Q: The target is a bacterial Activator of Hsp90 ATPase 1 family protein: MKKSVITATLKTDIKKVWEVVTNNNEYEWRSDLSKIDVSADGNSFMEYTKDNFTTEFNITLKKPYERYEFDMTNKNMKGHWIGVFTPVNNGTKIEFTEEVSVNNPLMNLFAGLYIKKQQLVYIADLRKKLDEI

The starting minibinder is: LDEIEDLVEHEDKTEEEEELLEELLDLVEMLFKMLQKDNPNPRGIRPLVKKMMKIIKRLIEIRKEKKKKQ

A: All structures and effects here are computed predictions, and none has been confirmed by experiment.

Q: The first mutant has valine in place of Phe32 and arginine in place of Gln36, in the binder's second helix. Phe32 rests against target Met107, Phe110 and Tyr114, while Gln36 meets target Phe53 and the Lys75 backbone. Does predicted affinity rise or fall?

A: Neither, so the starting sequence remains the working design. Val32 reaches only Tyr114. Arg36 adds a hydrogen bond to Tyr114 and takes over binder Lys33's salt bridge to target Asp51, possibly offsetting the lost packing.

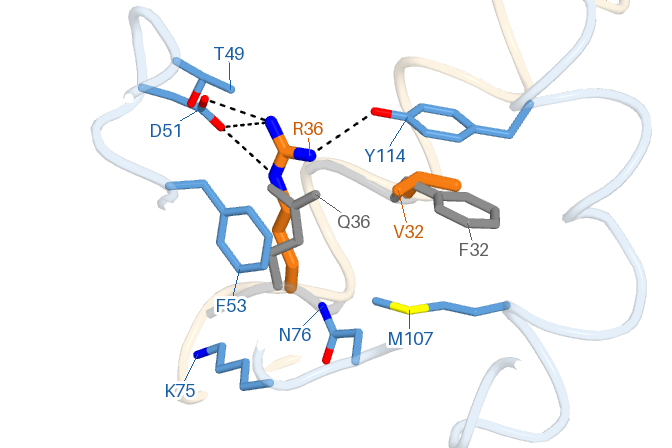
Arginine replaces Gln36 and valine replaces Phe32 near target Asp51, Phe53 and Tyr114, with old side chains gray, new ones orange and target residues blue. These views use one predicted model apiece and draw its polar contacts as dashes; the text counts only contacts that most of the models share.

Q: Take valine in place of Leu25, which touches target Leu113 and Lys117, and lysine in place of Glu29, which hydrogen-bonds to target Gln118. Is this second-helix mutant a stronger or weaker predicted binder?

A: Weaker. Lys29 pairs with target Asp51, but binder Asp26 and Lys33 lose their salt bridges. Val25 and binder Val28 both leave Leu113, so poorer hydrophobic coverage may contribute.

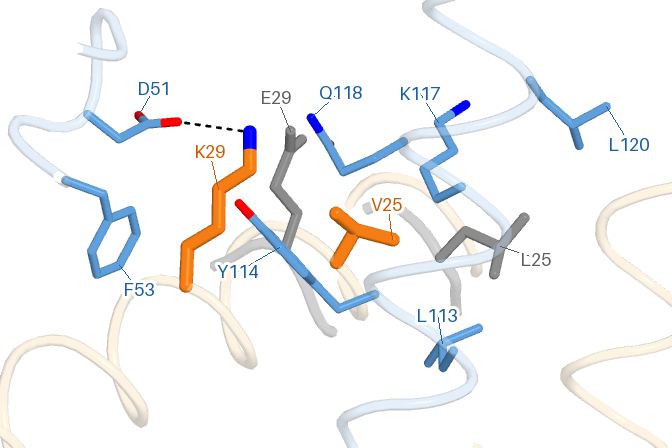
Lysine replaces Glu29 and valine replaces Leu25 near target Asp51, Leu113 and Lys117.

Q: Second-helix Asp26 pairs with target Lys117, and third-helix Met52 touches target Phe110. Does modelled binding survive glutamate in place of Asp26 and valine in place of Met52?

A: Yes, intact, though neither is kept. Val52 still reaches Phe110, while Glu26 only grazes Lys117, suggesting that salt bridge is dispensable.

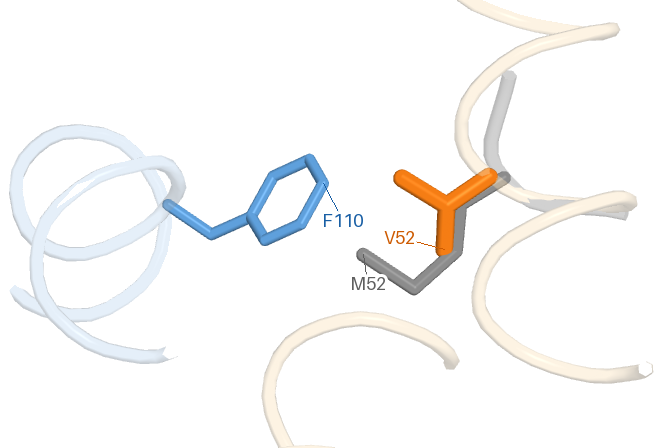
Valine replaces Met52 beside target Phe110.

Q: Loop residue Glu9 pairs with target Lys116, and second-helix Leu24 touches target Leu113. Is predicted binding diminished with glutamine in place of Glu9 and tyrosine in place of Leu24?

A: Yes, diminished. Neutral Gln9 forfeits the salt bridge, and bulky Tyr24 hardly meets Leu113. Either could be responsible.

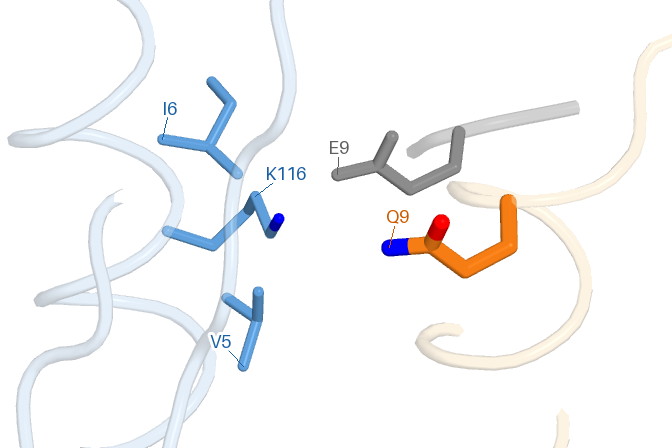
Glutamine replaces Glu9 near target Val5 and Lys116.

Q: Lysine in place of first-helix Asp6, which has no lasting target contact, accompanies valine in place of Phe32 at the hydrophobic patch. Is affinity expected to rise or fall?

A: It falls. Lys6 makes no steady contact either, and Val32 again loses target Met107 and Phe110. Perhaps Arg36 compensated earlier, though the charge reversal could also matter.

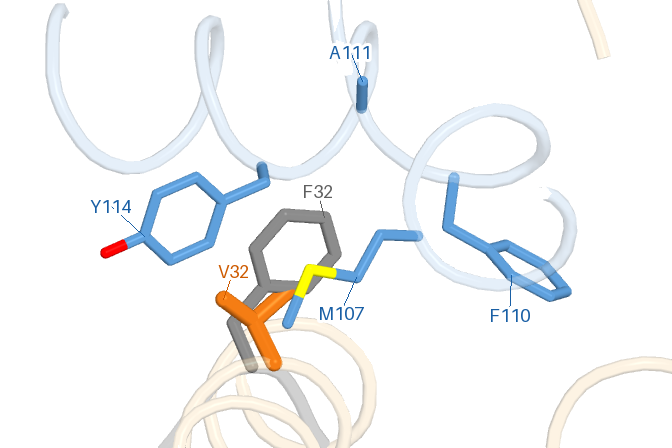
Valine replaces Phe32 near target Met107, Phe110 and Tyr114.

Q: Consider isoleucine in place of Glu9 and arginine in place of second-helix Lys33, whose salt-bridge partners are target Lys116 and Asp51 respectively. Is modelled binding stronger or weaker?

A: About on par, so the working design stands. Arg33 preserves its bridge, while Ile9 merely brushes Lys116. Charge at position 9 looks optional, casting suspicion on the earlier Tyr24.

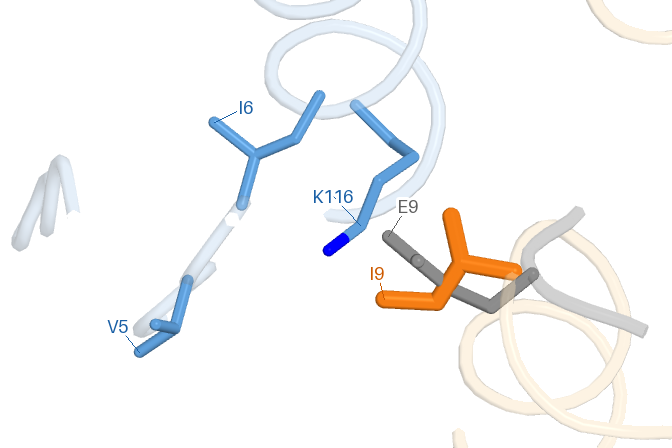
Isoleucine replaces Glu9 near target Val5 and Lys116.

Q: Does predicted binding survive aspartate in place of Glu9, the partner of target Lys116, and methionine in place of Gln36, which meets target Phe53 and Lys75?

A: Yes, and it improves, making this the working design. Asp9 keeps the salt bridge, and binder Glu5 gains one with target Lys2. Met36 loses the backbone hydrogen bond but offers Phe53 a greasier neighbor. Either mutation might explain the gain.

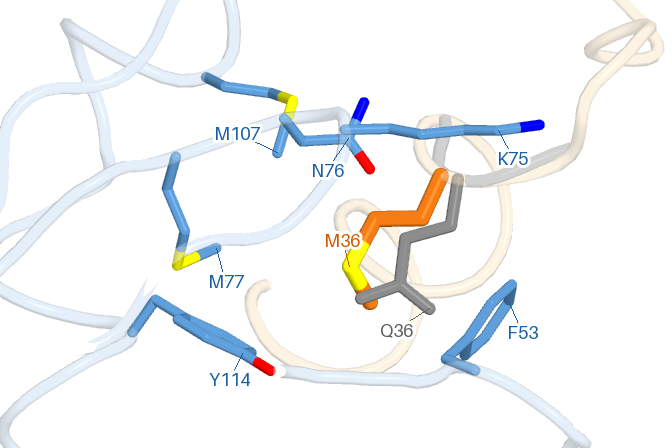
Methionine replaces Gln36 near target Phe53, Lys75 and Met107.

Q: First-helix Glu5 contacts target Lys2, Gly112 and Leu113, while Glu29 contacts target Lys117 and Gln118. Do valine in place of Glu5 and phenylalanine in place of Glu29 diminish computed binding?

A: No, it holds level, and neither is adopted. Val5 loses the salt bridge. Phe29 spreads onto target Tyr114 and Val121, but binder Val28, Leu31 and Phe32 shed contacts, perhaps cancelling any benefit.

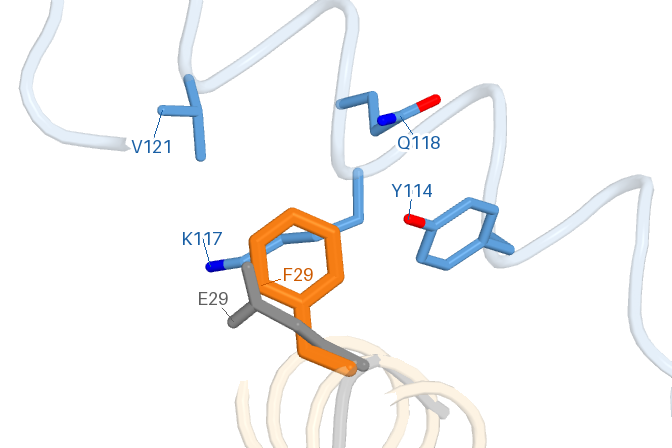
Phenylalanine replaces Glu29 near target Tyr114, Lys117, Gln118 and Val121.

Q: Terminal Leu1 touches target Leu109 and Phe110, and Glu5 still pairs with target Lys2. Is affinity predicted to rise or fall with methionine in place of Leu1 and leucine in place of Glu5?

A: It rises, and both carry forward. Met1 has no steady contact, but Leu5 lies against target Ser4, Gly112 and Lys116, and binder Ile4 gains target Leu109 and Leu113. The first helix may sit more snugly.

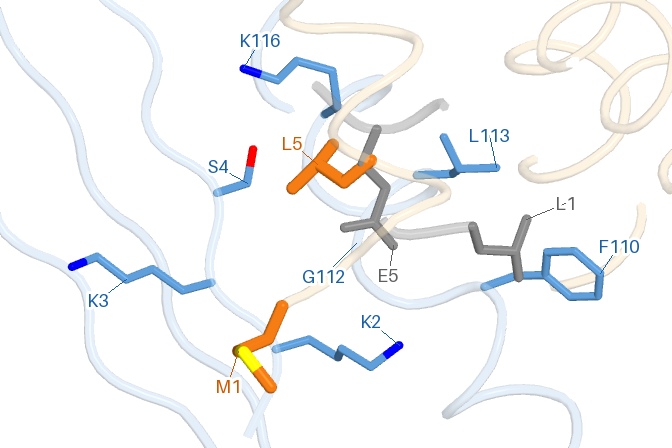
Leucine replaces Glu5 and methionine replaces Leu1 near target Ser4, Phe110, Gly112 and Lys116.

Q: First-helix Ile4 covers target Leu109, Phe110 and Leu113, and loop residue Asp38 pairs with target Lys75. Do methionine in place of Ile4 and serine in place of Asp38 strengthen or weaken modelled binding?

A: Neither, and the working design stays. Met4 covers the same hydrophobic residues, while Ser38 gives up a salt bridge that seems to matter little.

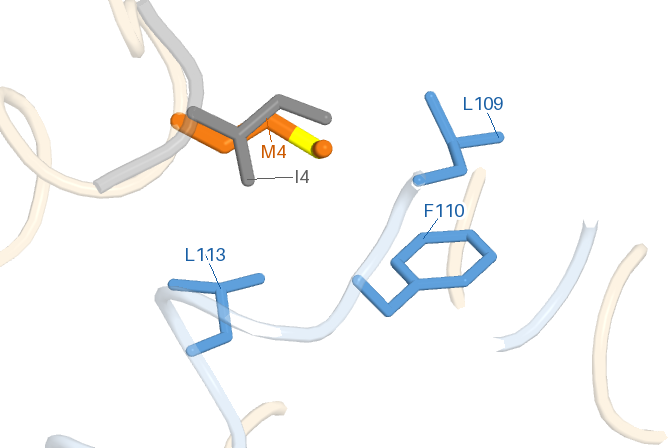
Methionine replaces Ile4 beside target Leu109, Phe110 and Leu113.

Q: In the second helix, Leu21 has no stable target contact and Glu29 leans on target Lys117. Does predicted binding survive serine in place of Leu21 and alanine in place of Glu29?

A: Yes, it improves, and both join the working design. Ser21 stays off the target and Ala29 scarcely reaches it. Binder Val8 shifts onto target Leu113 and binder Leu25 gains target Lys116, but the contacts offer no clear explanation.

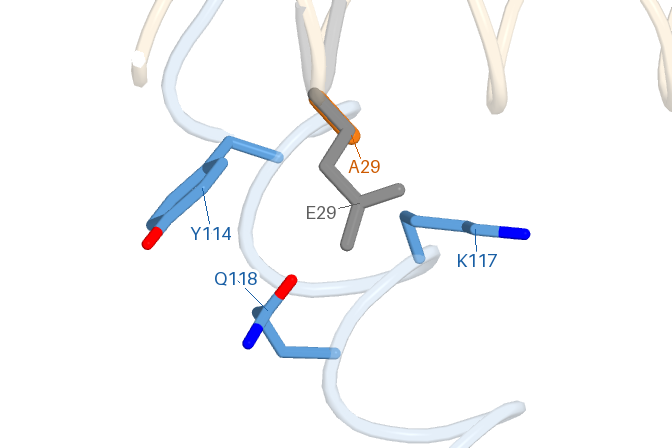
Alanine replaces Glu29 near target Tyr114, Lys117 and Gln118.

Q: Leu5 touches target Ser4, Gly112, Leu113 and Lys116, and second-helix Val28 touches target Phe110, Leu113 and Tyr114. Is expected binding diminished by aspartate in place of Leu5 and alanine in place of Val28?

A: Yes. Asp5 retains only Gly112, and Ala28 only Leu113. The smaller side chains probably leave hydrophobic surface uncovered.

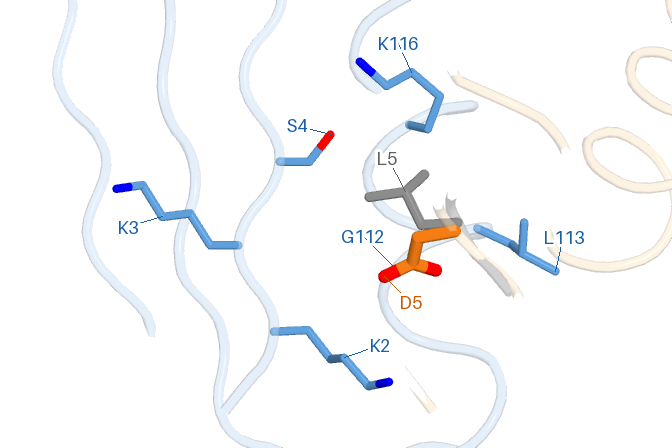
Aspartate replaces Leu5 near target Ser4, Gly112, Leu113 and Lys116.

Q: Near the binder's N-terminus, Asp2 touches target Lys2, while Phe32 nestles among target Met77, Met107, Phe110, Ala111 and Tyr114. How does predicted affinity respond to glutamate in place of Asp2 and glutamate in place of Phe32?

A: It drops sharply. Glu2 disengages, Glu32 keeps only Met107 and Tyr114, and binder Lys33 loses its salt bridge. Putting charge into this oily pocket is likely costly.

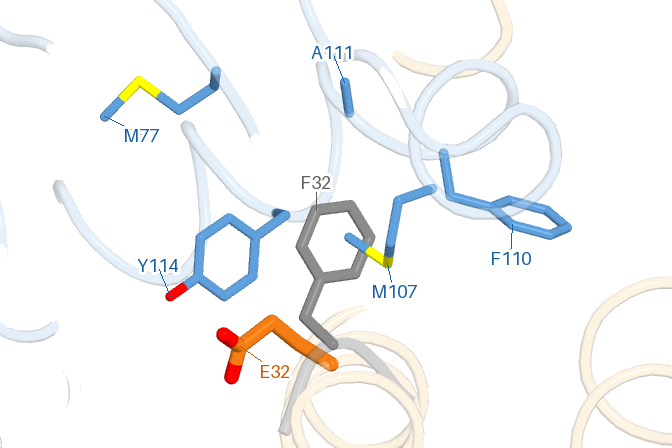
Glutamate replaces Phe32 near target Met77, Met107, Phe110 and Tyr114.

Q: What about lysine in place of Phe32 in that pocket, with phenylalanine in place of third-helix Ile56, which grazes target Phe110? Is modelled binding stronger or weaker?

A: Much weaker. Phe56 gains packing against target Phe110 and Leu113, and Lys32 hydrogen-bonds to target Tyr114, but abandons Met77, Phe110 and Ala111. The pocket seems to dislike either charge.

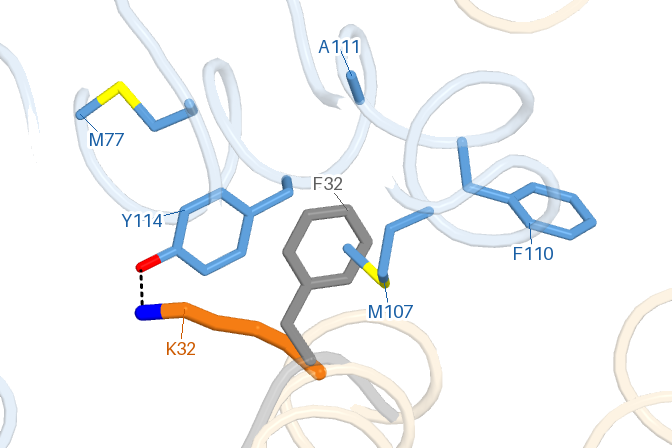
Lysine replaces Phe32 near target Met107, Phe110 and Tyr114.

Q: Does computed binding survive threonine in place of Val28, which touches target Phe110, Leu113 and Tyr114, and glutamine in place of Asp38, the partner of target Lys75?

A: Yes, intact, with the working design unchanged. Thr28 loses Phe110 but holds the others, probably because it is shaped like valine. Gln38 detaches, again suggesting an optional salt bridge.

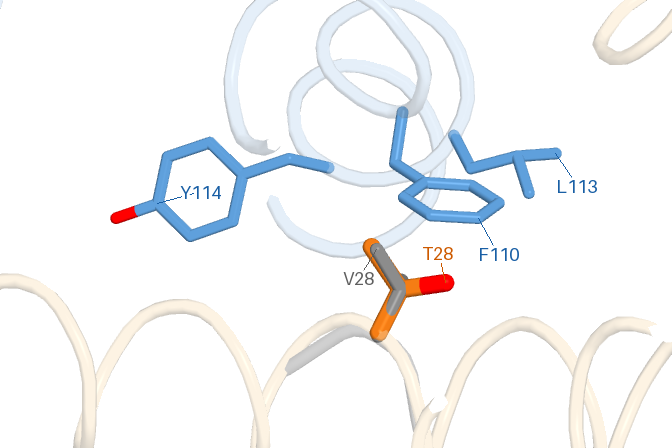
Threonine replaces Val28 beside target Phe110, Leu113 and Tyr114.

Q: Asp2 touches target Lys2, and Leu25 lies against target Leu113, Lys116 and Lys117. Is predicted binding diminished with leucine in place of Asp2 and tryptophan in place of Leu25?

A: Yes, greatly. Leu2 loses its contact. Trp25 keeps leucine's partners, but binder Leu5 leaves target Ser4 and Gly112, so the large ring may displace the first helix.

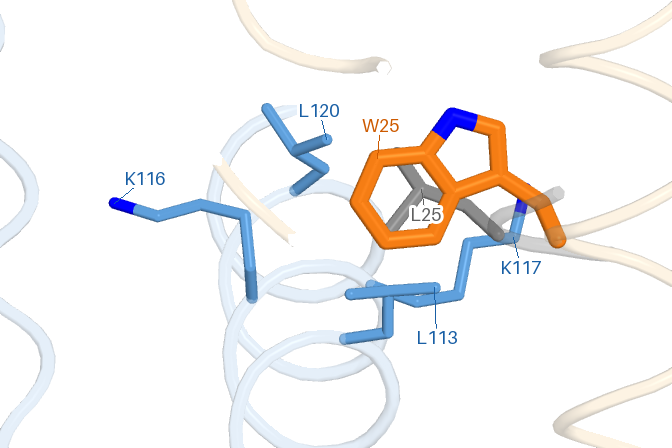
Tryptophan replaces Leu25 near target Leu113, Lys116 and Lys117.

Q: With methionine in place of Asp9, which pairs with target Lys116, and tyrosine in place of Leu25 at that same site, does expected affinity rise or fall?

A: It falls. Met9 touches Lys116 without a salt bridge, Tyr25 trades target Leu113 for Leu120, and binder Asp26 loses its bridge. Since an uncharged position 9 was tolerated before, tyrosine is the likelier cause.

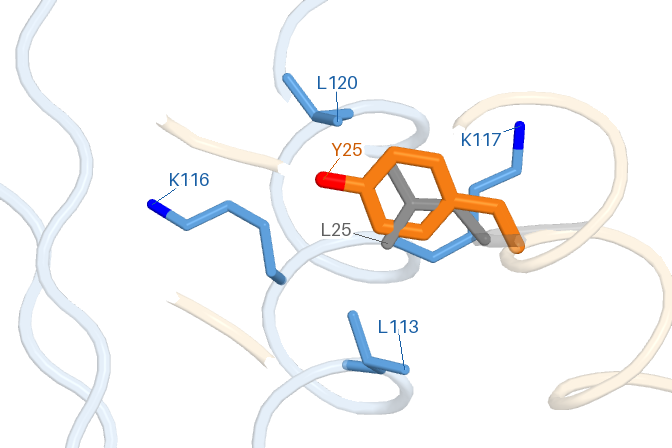
Tyrosine replaces Leu25 near target Leu113, Lys116, Lys117 and Leu120.

Q: Which design is best overall?

A: The working design, carrying Met1, Leu5, Asp9, Ser21, Ala29 and Met36, has a confidently modelled interface and is predicted to bind far better than the start: MDEILDLVDHEDKTEEEEELSEELLDLVAMLFKMLMKDNPNPRGIRPLVKKMMKIIKRLIEIRKEKKKKQ

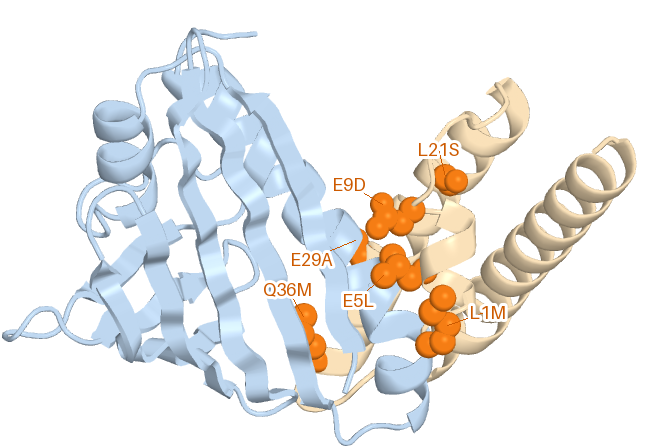
The final complex shows the target in pale blue, the binder in pale orange and the changed side chains as orange spheres.

Q: What does this target want from a binder?

A: The predictions favor hydrophobic coverage of the target's helical surface from Leu106 to Tyr114. On the binder, that means phenylalanine at 32, leucines at 24 and 25, a valine-sized residue at 28, and nonpolar support from 4, 5, 8, 31, 35, 49 and 52. Methionine at 36, against target Phe53, and alanine at 29 also appear suitable, while the salt bridges from 9, 26 and 38 look individually dispensable.

The predictions disfavor charge at 32, large rings at 24 or 25, valine at 25, and aspartate at 5 combined with alanine at 28. Because mutations came in pairs, these preferences remain inferences.